Side-chain changes in a nanobody directed at a winged helix-turn-helix protein

The target is a winged helix-turn-helix domain-containing protein from Halobacteria.

Target sequence: MASKQENEAGTNEEINWNVISYVISSHYRLAVLERLSEGPATPTRIASDTEQHVAHISRALQRLRERDQVDLLVPEDRTKGRVYGLTDEGERSWKIIDEEELL

Starting nanobody, numbered sequentially rather than by an antibody scheme: QVQLQESGGGLVQPGGSLRLSCAASGRVLSNSIWSWFRQAPGKEREFVATAVWSTGATFYADSVQGRFTVSRDNAKNTVYLQMNSLKPEDTAVYYCAITQRLSPGVYEQYWGQGTQVTVSS

Predicted structure:
């Protein structure tokens, strides 16, 4: 669990800084989130596009799904073509990372 | 390639302070994200703190919030972790890592070898 330390102007939108710090502290999670911001993809396609091993991508997808950042877009029992995409929360997380210039 | 060297660990009594350093050499990009992790015996490595190099934004695990402070020295390519009010549960090997975005969607992460912090009476 983590918090951003800031003096803020009293915004009402609650930003989940625990998720943001969780994402930015792992290059696998950053790669997944950014790649899926460009559109849905399978673990194999994400691995290829991010130049990472698919096992690491699959683990990152599982961890991000547990935190409602990504979701499986096809039936759970599918063994091939398991396409993932960002949830609304995942889109919001990536927008914060990009707009706060954390990269 | 990026090389990282942690230093500043040691033995300290509860309530004491230590300052860890993470010095980087090699091709460190302006968009780098510097993170501190720690690993106690028999436990998984856990997040401690992060500093975003470009903006200076910092993030802390709840267990260290208010006690630890991250700072940086741009001229030395170095990030510091000031650890105050140390507790026995802070005992761990502390690691520094750098994450860099090479291009959209493509990231690399580099790790130091770690420095031991022991908090014991």
């Amino acid at each position: 669990m983590a918090s951003k330390q800031e003096n803020e102007a009293g915004t009402n939108e609650e930003i989940n800084w625990n998720v943001i710090s969780y994402v930015i502290s792992s290059h696998y999670r950053l790669a997944v989130l950014e790649r899926l911001s460009e559109g849905p993809a399978t673990p194999t396609r994400i691995a290829s596009d991010t130049e990472q091993h698919v096992a690491h991508i699959s683990r990152a997808l599982q961890r991000l799904r547990e935190r409602d950042q990504v979701d499986l877009l096809v039936p759970e029992d599918r063994t091939k073509g398991r396409v993932y995409g960002l949830t609304d929360e995942g889109e919001r997380s990536w927008k914060i990372i990009d707009e706060e210039e954390l990269l | 390639q990026v090389q990282l060297q942690e230093s500043g660990g040691g033995l300290v009594q509860p309530g004491g302070s230590l300052r860890l350093s993470c010095a980087a050499s090699g091709r460190v990009l302006s968009n780098s994200i510097w993170s501190w992790f720690r690993q106690a015996p028999g436990k998984e490595r856990e997040f401690v703190a992060t500093a975003v190099w470009s903006t200076g934004a910092t993030f802390y695990a709840d267990s260290v919030q208010g006690r630890f402070t991250v700072s940086r020295d741009n001229a030395k390519n170095t990030v510091y972790l000031q650890m105050n009010s140390l507790k026995p549960e802070d005992t761990a090997v502390y690691y520094c890592a750098i994450t860099q975005r090479l291009s959209p969607g493509v990231y690399e992460q580099y790790w130091g070898q770690g420095t031991q912090v022991t908090v014991s009476s």

Every structure and binding outcome here comes from computation, not experiment.

1. Thr55Leu yields a binder predicted to grip the target less firmly than the starting design. In CDR2, Thr55 rests against target Glu101, whereas leucine meets the flanking Glu100 and Leu102, and binder Tyr60 picks up target Gln5. These contacts do not explain the decline. The starting sequence remains the working design.

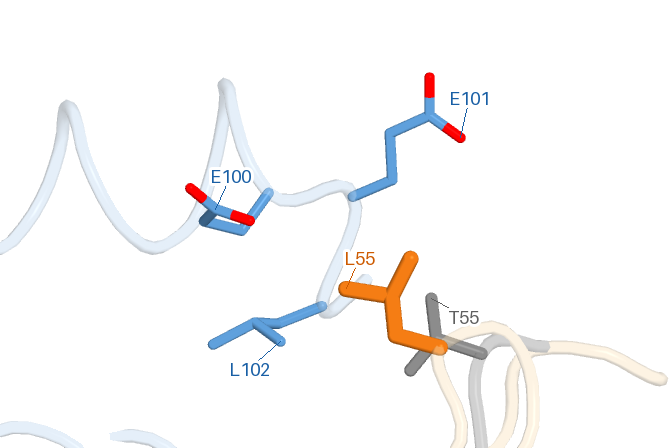
Thr55Leu beside target Glu100, Glu101 and Leu102, with the old side chain in gray, the new one in orange and target residues in blue. Dashes in these pictures mark polar contacts in a single prediction; the text follows the consensus of the predictions, so the two can differ.

2. Variant Phe59Ile is predicted to be roughly affinity-preserving. The CDR2 phenylalanine lies across target Trp17, Ser21 and Ile24, on one face of a helix. Isoleucine keeps only Trp17, and binder Ser54 loses its hydrogen bond to the backbone of target Glu101. A smaller hydrophobic group apparently suffices here, but it offers no advantage and is not adopted.

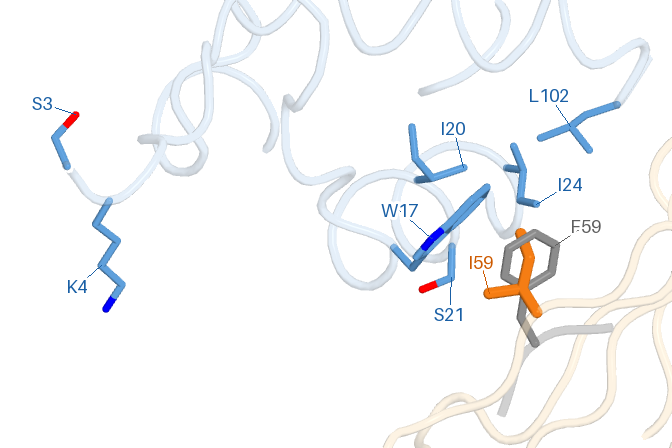
Phe59Ile with target residues including Trp17, Ile20, Ser21 and Ile24.

3. For Tyr107Met, the prediction is a large reduction in affinity. Tyr107, in CDR3, nestles among target His27, Leu30, Ala31 and Leu103, hydrogen-bonds to Glu34, and bonds through its backbone to Gln52. With methionine, the binder cannot be placed reliably on the target. A flexible thioether presumably replaces neither the flat ring nor its hydroxyl. Tyrosine stays.

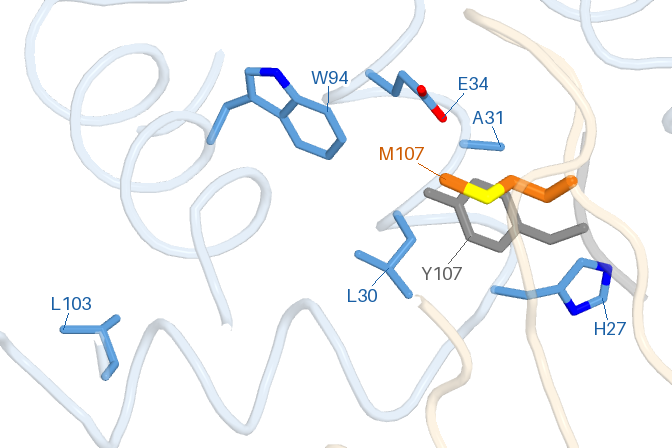
Tyr107Met among target His27, Leu30, Ala31, Glu34, Trp94 and Leu103.

4. In modelled binding, the Phe59Glu/Arg101Ser/Gly105His variant is impaired. The binder sits differently, with Glu59 hydrogen-bonding to target Thr42 instead of covering the Trp17 helix. CDR3 gives up the Arg101 salt bridge and the Gly105 backbone hydrogen bond, both to target Glu34. Ser101 finds no lasting partner, and His105 only grazes target Arg65 and Asp71. No single change can be blamed, and none is kept.

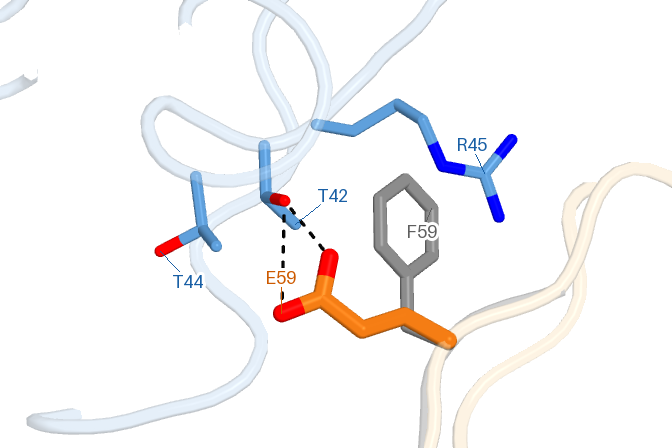
Phe59Glu near target Thr42, Thr44 and Arg45, with the old binder laid onto the new pose.

5. With Tyr107Leu, affinity is expected to fall sharply. As with methionine, no dependable bound arrangement emerges, so there are no new contacts to compare. Leucine is nonpolar but lacks both ring and hydroxyl, which suggests that hydrophobicity alone does not satisfy the site around target His27 and Glu34. The working design is unchanged.

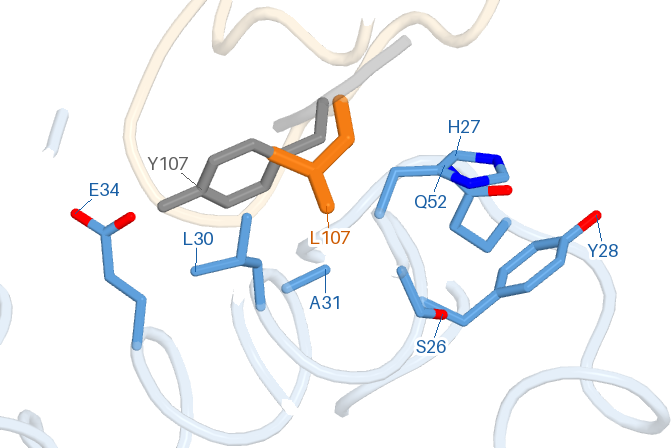
Tyr107Leu laid onto the earlier design's pose, near target His27, Leu30, Ala31, Glu34 and Gln52.

6. Gly105Phe yields a binder predicted to grip the target far more firmly than the working design. The backbone hydrogen bond from this CDR3 position to target Glu34 survives, and the new ring lies against target Glu34, Arg35, Glu38, Asp49 and Thr50. Charged and polar residues also carry hydrocarbon segments, and the ring probably gains by covering surface that glycine leaves bare. Phe105 enters the working design.

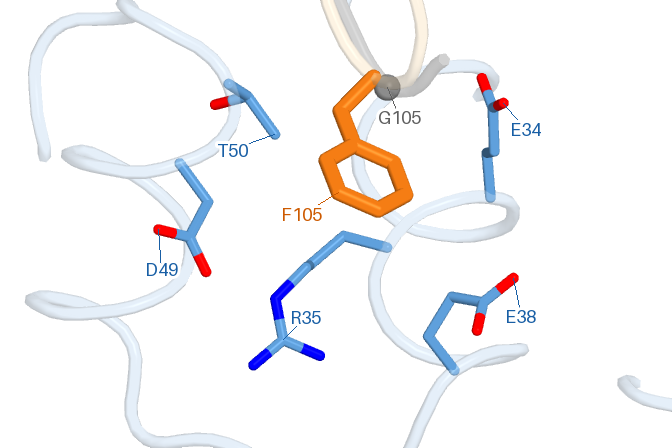
Gly105Phe beside target Glu34, Arg35, Glu38, Asp49 and Thr50.

7. Variant Thr99Val is computed to be affinity-enhancing. In CDR3, threonine touches target His27, while valine reaches Ser26 as well, and binder Gln109 gains a hydrogen bond to the His27 backbone. Exchanging a hydroxyl for a methyl preserves the branched shape and may spare the cost of burying a polar group. Val99 is carried forward with Phe105.

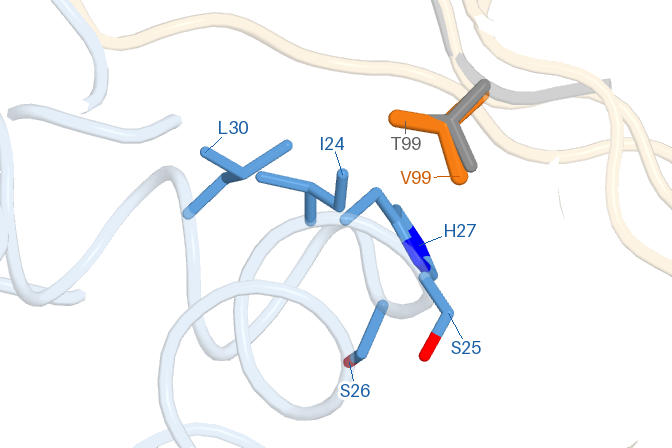
Thr99Val beside target Ile24, Ser25, Ser26, His27 and Leu30.

8. For Ile33Met/Arg101Glu/Tyr107Arg, the computed verdict is strongly affinity-reducing. The binder shifts, and its CDR1 residue 33 moves from target Ile24 to Leu73. Binder Glu101 forfeits the salt bridge to target Glu34 and lies near the similarly charged Asp71. Arg107 pairs with that aspartate and bonds to the backbone of target Leu72 and Val74, but approaches the positive Arg65. Binder Ser54, Phe59 and Val99 also lose contacts. Repulsion and the missing tyrosine are plausible causes that cannot be separated here. All three changes are dropped.

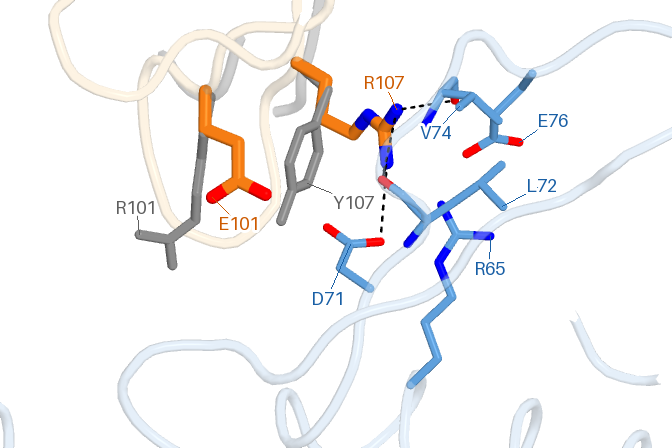
Tyr107Arg and Arg101Glu near target Arg65, Asp71, Leu72 and Val74, with the old binder laid onto the new pose.

9. With Val106Ala, affinity is expected to decrease. The CDR3 valine leans on target Glu51, whereas alanine merely brushes target Thr50, and the binder's framework Phe47 loses touch with target Ser25. A lone methyl seems too short to support this part of the interface, so Val106 is retained.

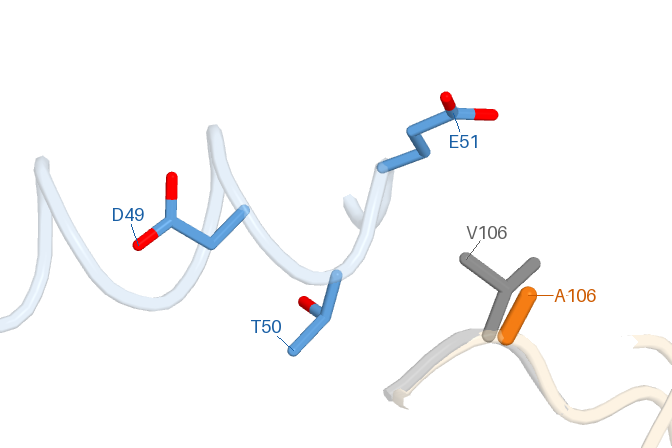
Val106Ala beside target Asp49, Thr50 and Glu51.

10. Val99Ile/Arg101Lys/Phe105Gly gives a binder modelled as holding the target far less firmly. Ile99 extends its reach to target Ser25 and Leu30, Lys101 keeps the salt bridge to target Glu34, and binder Ile33 and Val106 gain contacts. Gly105 retains the backbone hydrogen bond but none of the ring's packing. Given variant 6, removal of that ring is the likeliest cause, although it is not isolated here. The working design stands.

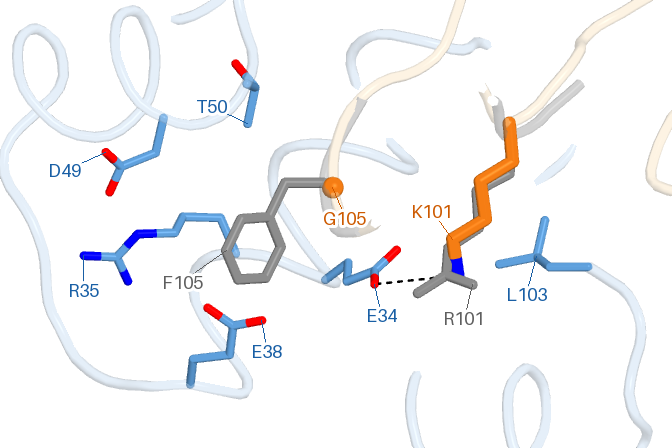
Phe105Gly and Arg101Lys with target Glu34, Arg35, Glu38, Asp49, Thr50 and Leu103.

11. Variant Ser54Arg is modelled as essentially affinity-preserving. This CDR2 position trades a hydrogen bond to the backbone of target Glu101 for one to the backbone of Leu103, while binder Phe47 parts from target Ser25. One polar link appears to substitute for another, and the change is not taken up.

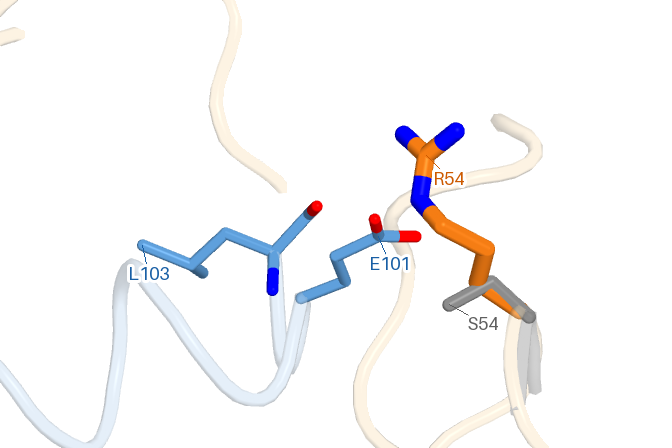
Ser54Arg beside target Glu101 and Leu103.

12. For Arg101Lys, the prediction is approximately affinity-neutral. Either side chain forms a salt bridge with target Glu34, so positive charge seems to matter more than the group that carries it. This also makes lysine an unlikely cause of the decline in variant 10. The working design keeps Arg101.

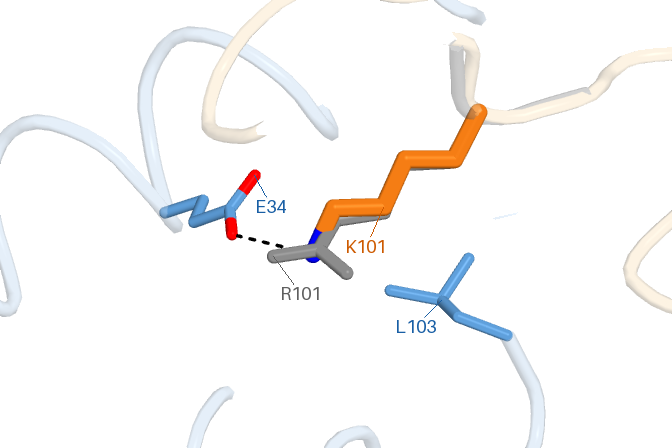
Arg101Lys beside target Glu34 and Leu103.

13. In predicted binding, the Ile33Asn/Ser54Arg/Pro104Arg variant is improved. Where Ile33 simply touches target Ile24, Asn33 hydrogen-bonds to the backbone of Ile24 and Leu102 and rests on Leu103. Arg54 now forms a salt bridge with target Glu101. In CDR3, a proline that scarcely reaches target Glu34 gives way to an arginine paired with Glu38. Binder Phe59 and Val99 add contacts with target Leu102 and Ser25, respectively, while binder Asn31 loses target Leu103. Complementing acidic side chains and available backbone groups plausibly helps, but the credit cannot be divided, and Ser54Arg alone makes little difference. All three changes join the working design.

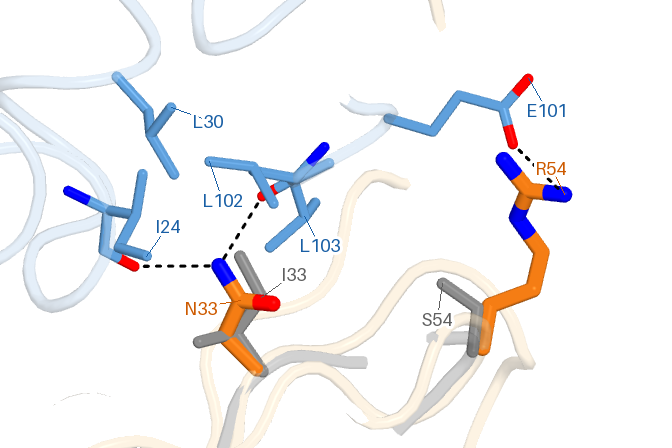
Ile33Asn and Ser54Arg with target Ile24, Leu30, Glu101, Leu102 and Leu103.

14. With Tyr107Ile, affinity is expected to drop steeply. Isoleucine still touches target His27, Leu30, Ala31 and Leu103, but the hydrogen bonds to Glu34 and Gln52 disappear. Other contacts rearrange, with binder Asn33 bonding to the backbone of target Glu101 in place of Ile24. Taken with methionine and leucine, this suggests that the site needs tyrosine's shape, its hydrogen bonding, or both. The change is discarded.

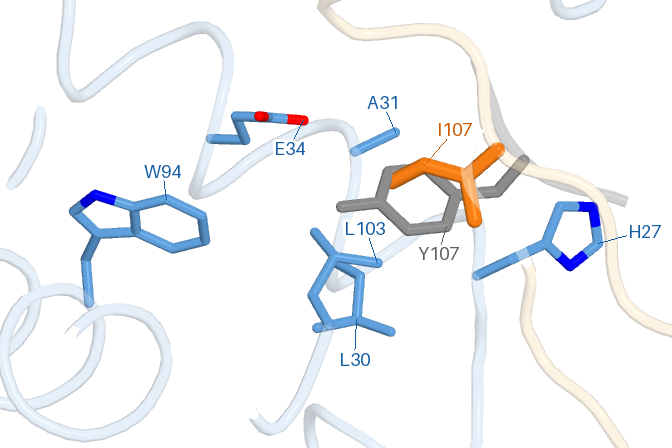
Tyr107Ile among target His27, Leu30, Ala31, Glu34, Trp94 and Leu103.

15. Asn33Arg produces a binder predicted to grip much less firmly than the working design. Arginine lies against target Ile24 and Leu30 but makes neither of asparagine's hydrogen bonds to the target backbone, and binder Tyr107 loses target Leu103. A long, charged side chain is probably ill suited to these nonpolar neighbors, where a compact amide can reach the main chain. Asn33 stays.

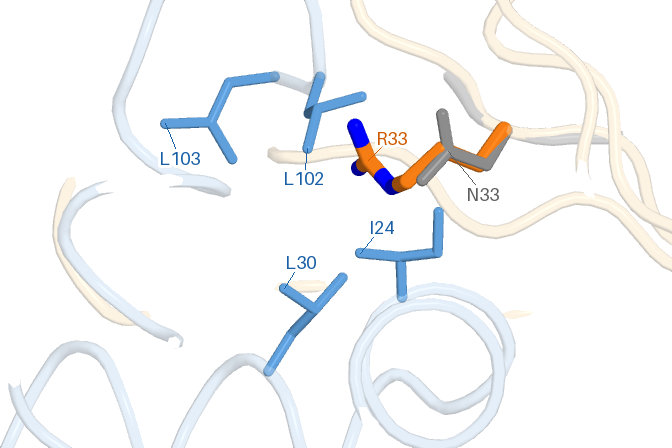
Asn33Arg beside target Ile24, Leu30, Leu102 and Leu103.

16. Variant Phe59Tyr is computed to be strongly affinity-lowering. In the working design, Phe59 sits against a hydrophobic patch of target Trp17, Ile20, Ile24 and Leu102. Tyrosine loses both isoleucines, and binder Thr55 separates from target Glu101. The added hydroxyl may be hard to accommodate, displacing the ring from part of the patch. Phenylalanine is kept.

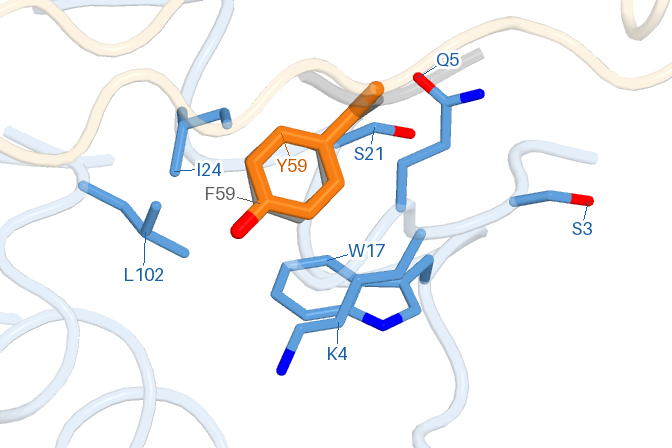
Phe59Tyr with target residues including Trp17, Ser21, Ile24 and Leu102.

17. For Phe59Asn, the prediction is a large loss of affinity. Asparagine touches target Trp17 and hydrogen-bonds to its backbone and to Ser21, but abandons Ile20, Ile24 and Leu102. Binder Asn31 and Asn33 gain some packing, while Asn33 loses its bond to target Leu102 and binder Thr50 and Thr55 lose contacts. The new hydrogen bonds apparently cannot repay the lost hydrophobic burial, a reading consistent with the earlier tolerance of isoleucine. The change is not adopted.

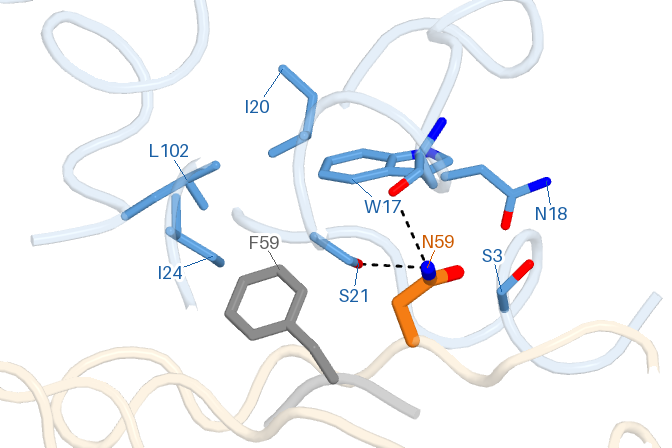
Phe59Asn with target residues including Trp17, Ile20, Ser21, Ile24 and Leu102.

The best design overall is variant 13, which carries Ile33Asn/Ser54Arg/Thr99Val/Pro104Arg/Gly105Phe relative to the start. It is predicted to bind far better than the starting nanobody, and its interface is modelled with confidence.

Final sequence: QVQLQESGGGLVQPGGSLRLSCAASGRVLSNSNWSWFRQAPGKEREFVATAVWRTGATFYADSVQGRFTVSRDNAKNTVYLQMNSLKPEDTAVYYCAIVQRLSRFVYEQYWGQGTQVTVSS

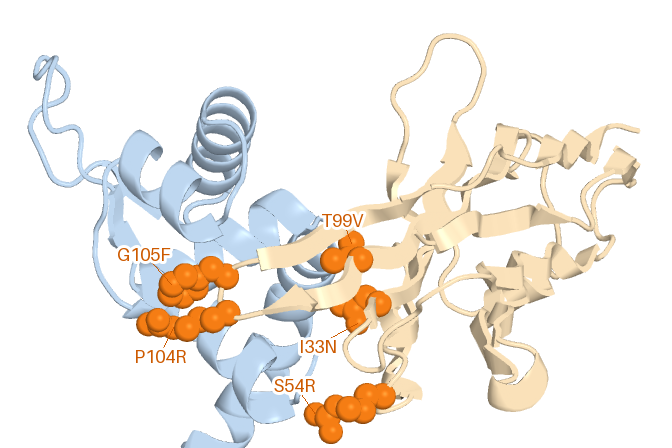
The whole final complex, with the target in pale blue, the binder in pale orange and the side chains that differ from the start as orange spheres.

The predictions favor a binder whose CDR3 presents two aromatic residues: Tyr107, which combines packing around target His27 with a hydrogen bond to Glu34, and Phe105, which covers the surface between target Arg35 and Thr50. In support, valine is preferred to threonine at binder position 99 and to alanine at 106. In CDR2, position 59 calls for a nonpolar side chain facing the target's Trp17 patch, with phenylalanine retained and isoleucine tolerated in the starting design.

Around this core, the predictions favor positive charge opposite the target's glutamates, and either arginine or lysine serves at binder position 101. Arginines at binder positions 54 and 104 and a backbone-binding asparagine at 33 are favored as a set. The changes to avoid, by the same predictions, are aliphatic replacements for Tyr107, removal of side-chain bulk at 105 or 106, polar groups at 59, arginine at 33 and leucine at 55.